A phenylalanine on the surface of a helix, surrounded by isoleucines and with charged side chains nearby, marks the binding site on the target, probable gluconokinase isoform X1 from Osmeridae. The sequence used may be a single domain of that protein. The binder is a 73-residue minibinder that meets the site with two helices.

Target sequence: MIYIIMGVSGTGKSTLGIFLSEKLGWPLHEGDDFHPRENVEKMARGEPLTDQDRIPWLLKLHDVVLSERSAGSDAIVVCSALRRLYRQILLFGRNALTSCPAQAAPPTLPDVWFLFLYGSYDLIHSRMLGRMGHFMSPDLLRSQFDVLEPPSEEENALTLDIRRSIADIAMEIKAHLLSISS

Starting binder sequence: QDEDEEIKKQIEYLILIMDKLEEKIDRLQESGGGSEREFEELQELYNRYYIIVRRLYRILRERRRAKKYESDQ

Co-folded model of the target and the binder:
């Protein structure tokens, strides 16, 4: 089983990733660790990344997902995965870039699920105001919400409201894991 | 080993405290209640625990890598 924790910056993806990783005994892969230097510098200037900036990064993360699946391993991956295209690249790599007409339901993998951390712009913005002095610019947070395509019903995803306690969120995820293992 | 298990328990405990602090901070922001000083103190506590959790997690991952390397020899 691979869980991919997704959502905009400031939703607590890394904190949930650490908590869940230790609870389950699964390896954690921080997606931001795989960005090329050019992307890291762009984000440090407050510039939004383009799709062309993201493709090499997403392909590296796809290789991580493929490696864990090939080993029959369980793992947690942290990745914003804001657009449907990005999620398809994580699942299928370069094959997601050779577009078929978008008339069919998006293909899925039965052992890969997205954990969508959901919160309103206002909640996330207010949570970020007090964090670590400097926070992400309001314009950059807005650009992430503008890009965000929430997972569709045809995708393997759970929507998890960040107003809930982390213990309740983790309990729902563990219940989901039991339901698909049986 | 007992040390790794203690680090793991500390990470879990601190994250649960951070979660309680975040809930309290959210409620103060929603109501407009509480003093600016109370809000700042809660935020400082949250930030300190976040730093500690990240450090403890890094330590735990490094210790696990070292053990795997030794067992693979």

All structures and binding effects described here are computed, not measured. Substitutions always refer to the binder, and each mutant is made from the running best and compared with it.

## K8N

K8N ranks far worse than the starting design. In the binder's first helix, K8 lies against target E22 and hydrogen bonds to its backbone. Asparagine keeps the contact but bonds to the side chain instead. Lysine's reach and positive charge probably suit this acidic spot better.

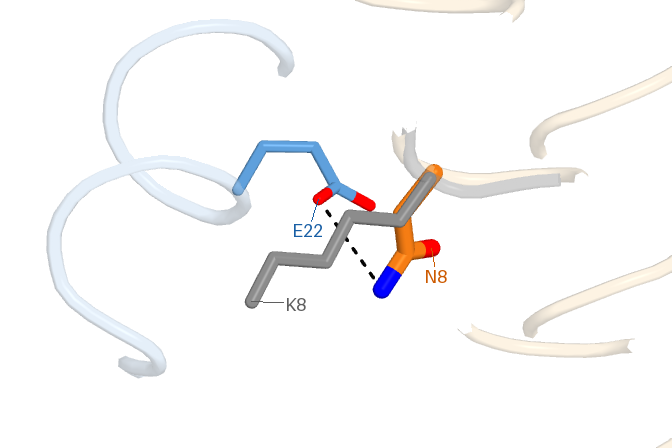
K8N beside target E22, with the old side chain in gray, the new one in orange and the target in blue. Only one of the repeated predictions is pictured each time, with dashes for its possible hydrogen bonds; the text counts only contacts that most of the models share.

## Y50L

Y50L is predicted to bind worse. Y50, in the binder's second helix, only grazes target T15, as does leucine. Binder V53 gains contact with target I18, but the contacts give no clear reason for the decline.

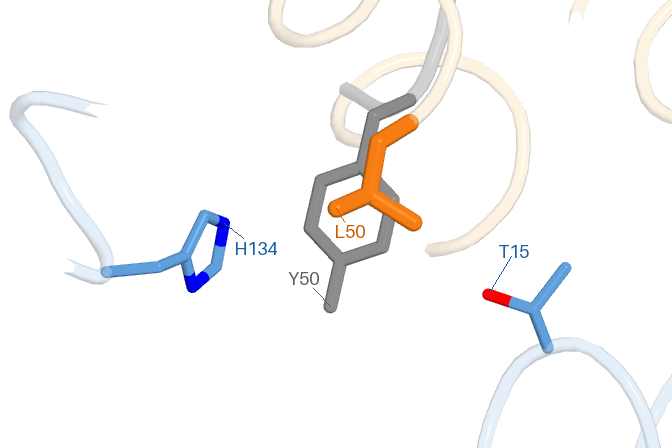
Y50L with target T15 and H134.

## Q43E

With Q43E, the design ranks far worse. This second-helix residue rests against target loop residue G130, and glutamate keeps that contact while adding a salt bridge to target R131. The contacts do not explain the loss, though a charge partly shielded from water can cost more than its salt bridge returns.

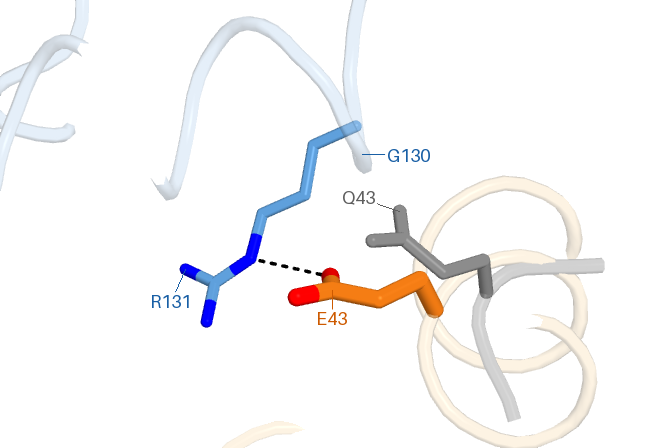
Q43E with target G130 and R131.

## Y57H

Y57H leaves the ranking about the same, so tyrosine stays. Binder Y57, in the second helix, covers target I18, E22 and L28. Histidine reaches the same residues and adds a hydrogen bond to target E22, suggesting that a smaller aromatic ring can fill this role.

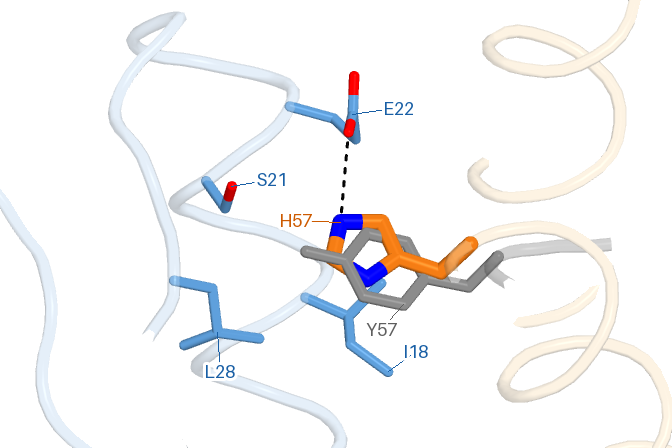
Y57H among target I18, S21, E22 and L28.

## E22R

Predicted binding is far worse for E22R. The binder's own E22, in the first helix, forms salt bridges with target R127 and R131. Arginine still touches R127, but it gives up those bridges and brings like charges together, the likely cause of the drop. The hydrogen bond from binder N47 to the target G130 backbone also disappears.

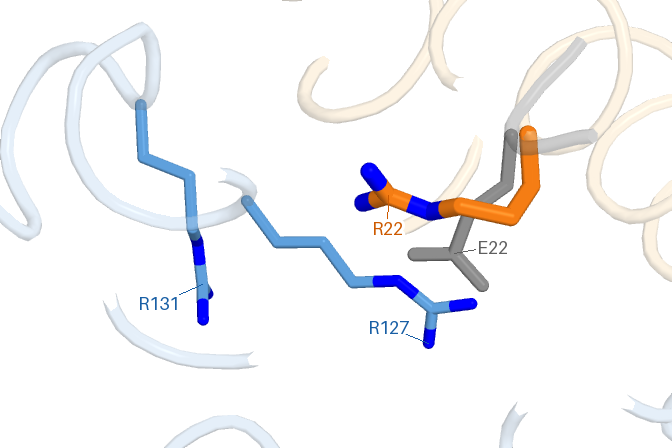
E22R facing target R127 and R131.

## Y57P

Y57P ranks far worse. Proline retains only the contact with target I18, leaving target E22 and L28 uncovered, and binder K8 and R64 also lose their hold on target E22. Proline lacks a backbone amide hydrogen, so a disturbed helix may add to the loss of the aromatic surface.

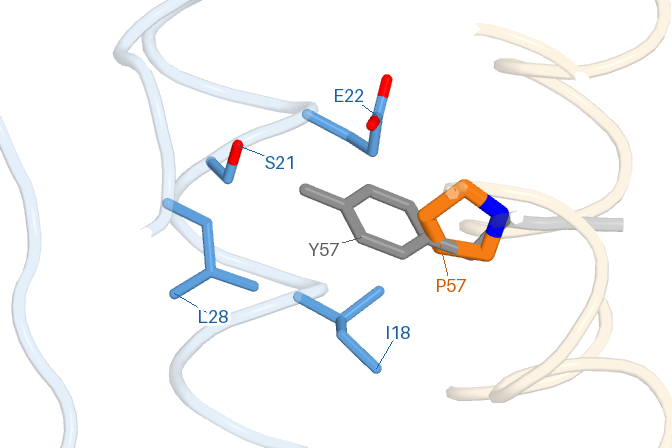
Y57P with target I18, S21, E22 and L28.

## E12K

The E12K mutant is predicted to bind far worse. Binder E12, in the first helix, forms a salt bridge with target K23. With lysine there, the complex cannot be modelled reliably, so its contacts are unknown. Repulsion from target K23 is a plausible cause.

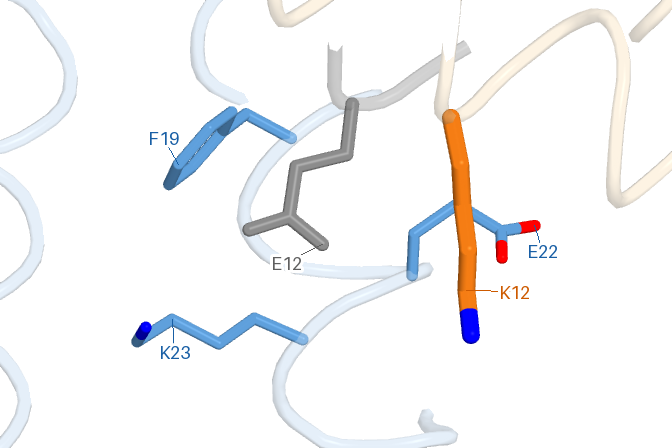
E12K near target F19, E22 and K23.

## Y57Q

Y57Q also ranks far worse. Glutamine touches target I18 but loses tyrosine's contacts with target E22 and L28. Because glutamine is comfortable in a helix, the result suggests that losing the aromatic ring is costly in itself.

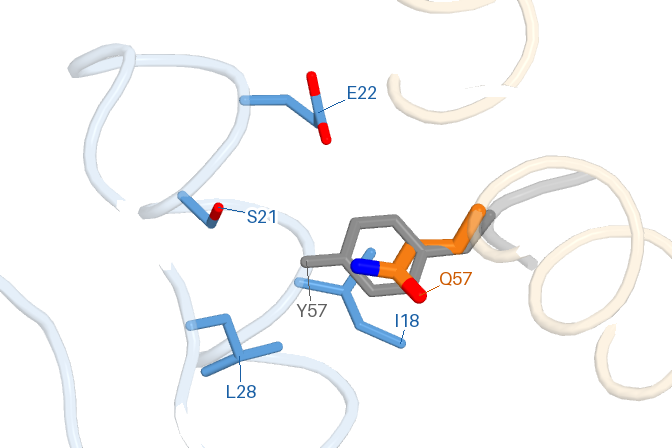
Y57Q beside target I18, S21, E22 and L28.

## L60F

L60F makes predicted binding far worse. Binder L60, in the second helix, only brushes target E22, whereas phenylalanine presses against it. At the same time, binder K8 loses its backbone hydrogen bond to that residue and binder R64 loses its salt bridge. The bulkier ring appears to crowd out these polar partners.

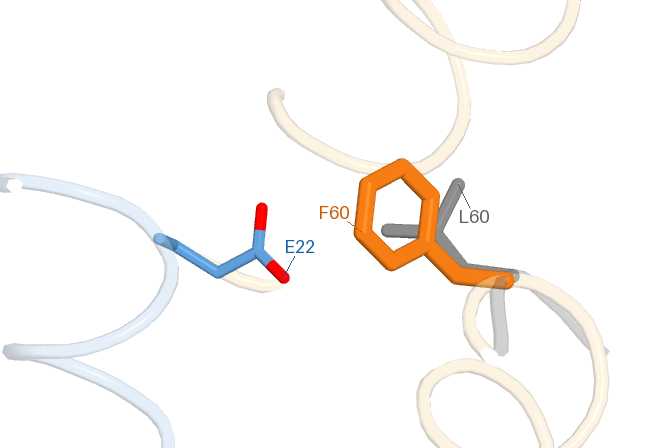
L60F next to target E22.

## Y50D

Y50D ranks worse than the running best. Aspartate, like tyrosine, makes only marginal contact with target T15, so the contacts again offer little explanation. Since leucine also falls short, the large ring may contribute something that neither smaller side chain supplies.

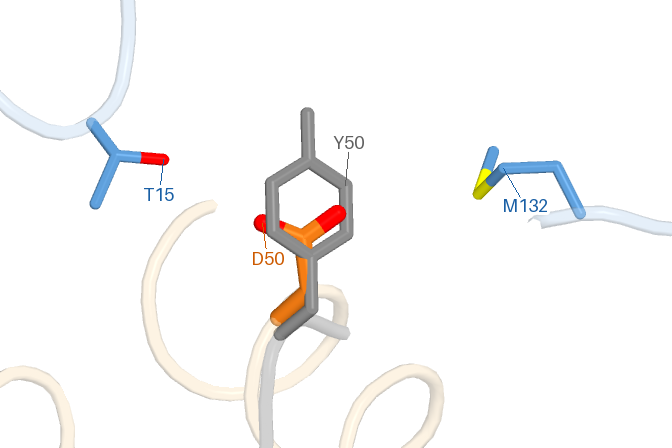
Y50D with target T15 and M132.

## K8A

For K8A, predicted binding is worse. Alanine scarcely reaches target E22 and cannot make lysine's hydrogen bond to its backbone. Both replacements at position 8 are consistent with a preference for a long, positive side chain, although the contacts do not show why asparagine is the more damaging.

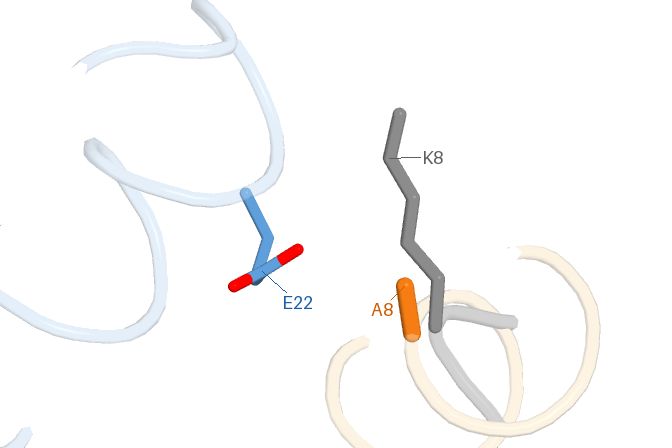
K8A opposite target E22.

## E22K

E22K ranks far worse. Lysine replaces the binder glutamate that pairs with target R127 and R131, and the model yields no dependable placement of the binder. Together with the arginine mutant, this suggests that the target's arginine pair disfavors a positive charge here.

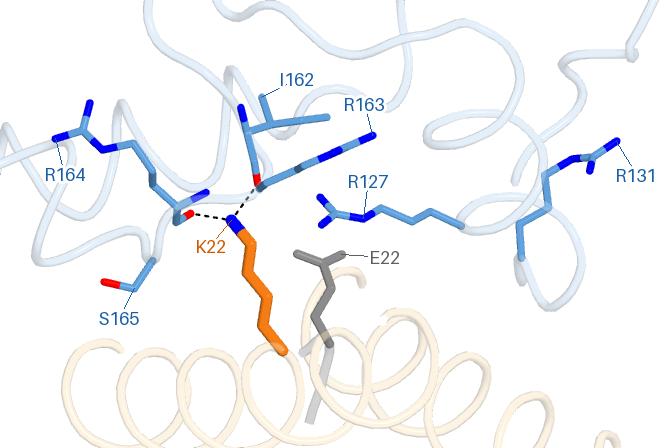
E22K near target R127, R131 and the stretch from I162 to S165.

## E23Q

E23Q ranks better and becomes the running best. Binder E23, in the first helix, has no stable contact with the target, while glutamine settles against target S165. A neutral amide may sit more easily against this loop, and it also removes a charge from a helix face that already carries binder D19, E22 and D26.

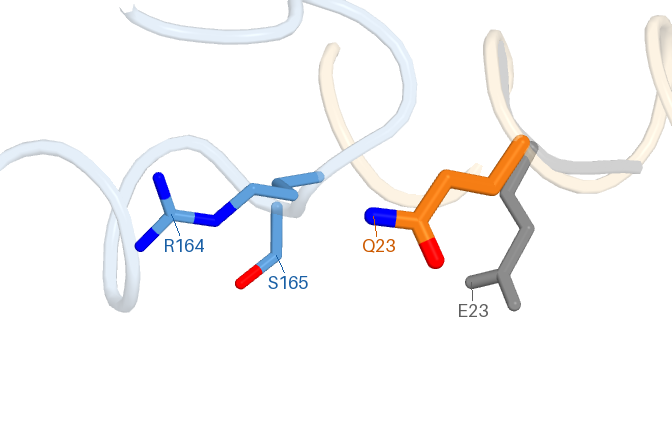
E23Q beside target R164 and S165.

## E12L

Added to E23Q, E12L is predicted to bind better and is carried forward. Leucine gives up the salt bridge to target K23 and instead lies against target F19 and E22. It probably extends the hydrophobic cover that binder I15 and L16 give to F19. The salt bridge is therefore dispensable in the model, and the earlier result with lysine more likely reflects an unsuitable positive charge.

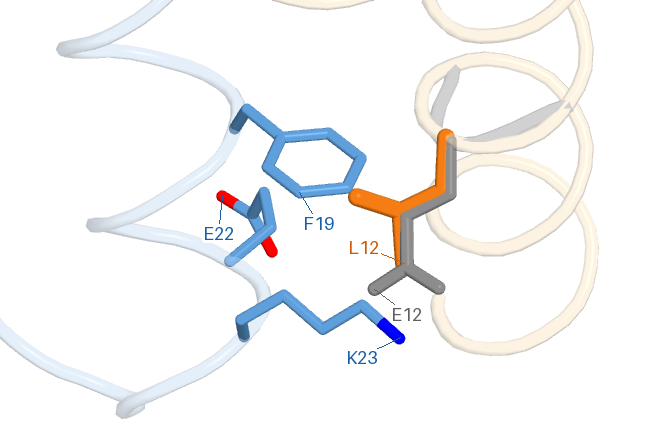
E12L with target F19, E22 and K23.

## Y57F

Y57F ranks level with the running best and is not kept. Phenylalanine preserves the contacts with target I18, E22 and L28, so the tyrosine hydroxyl seems unnecessary. Binder V53 gains contact with target I18, while binder K8 loses its backbone hydrogen bond to target E22, with no clear net effect.

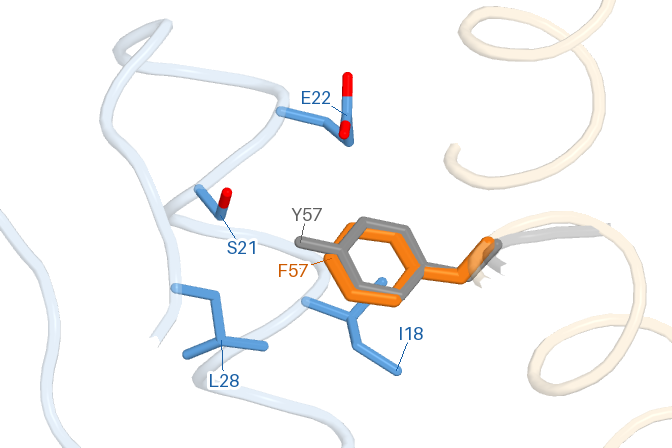
Y57F among target I18, S21, E22 and L28.

## E70R

E70R makes no appreciable difference to predicted binding, and glutamate stays. Neither side chain makes a lasting target contact from this position near the binder's C-terminus, which probably explains why the charge reversal is tolerated.

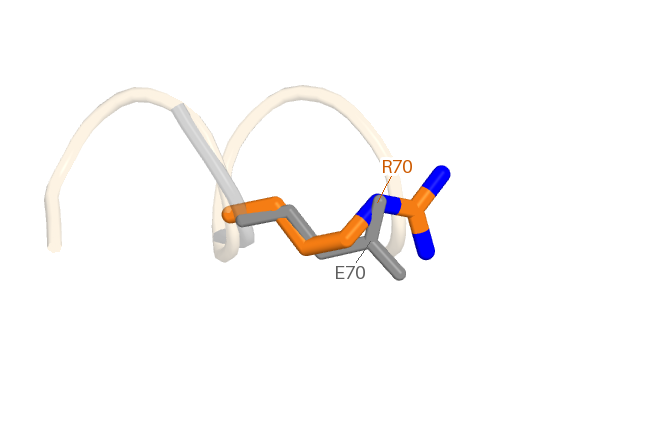
E70R, with no target residue close enough to be drawn.

## The final design

The best design overall is E12L+E23Q, which ranks better than the start and has a confidently predicted interface.

Final binder sequence: QDEDEEIKKQILYLILIMDKLEQKIDRLQESGGGSEREFEELQELYNRYYIIVRRLYRILRERRRAKKYESDQ

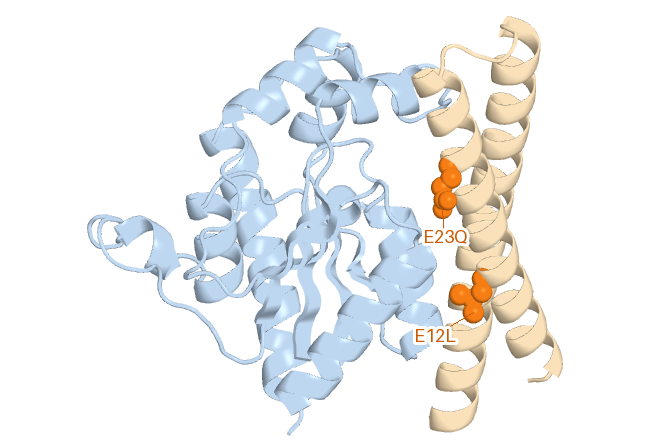
The final complex, with the target in pale blue, the binder in pale orange and the substituted side chains, L12 and Q23, as orange spheres.

## What the predictions favor

The predictions favor hydrophobic cover for the target's nonpolar patch. Binder L12, I15 and L16 surround target F19, and I15 also reaches target T15, I18 and I166. Position 57 needs an aromatic side chain across target I18, E22 and L28, with tyrosine, phenylalanine and histidine ranking alike. Tyrosine is also preferred at position 50, where it contacts target H134 in the final model.

Around that patch, charges should complement the target. Binder K8 and R64 engage target E22, while binder E22 pairs with target R127 and R131, and binder D26 with R127. Neutral glutamine is favored over glutamate at positions 23 and 43, against target S165 and G130 respectively. Binder D19 hydrogen bonds to the target I166 backbone, and binder Y46 and N47 hold the loop from G130 to M132. I15, L16, D19, D26, Y46, N47 and R64 are never substituted, so their roles rest on modelled contacts alone.

The changes to avoid are a positive charge at position 12 or 22, a short side chain at 8, leucine or aspartate at 50, proline or glutamine at 57, and a bulky ring at 60. A salt bridge alone is a poor guide on this target, since the design that gains one at position 43 ranks far worse, and the design that trades one for hydrophobic contact at position 12 ranks better.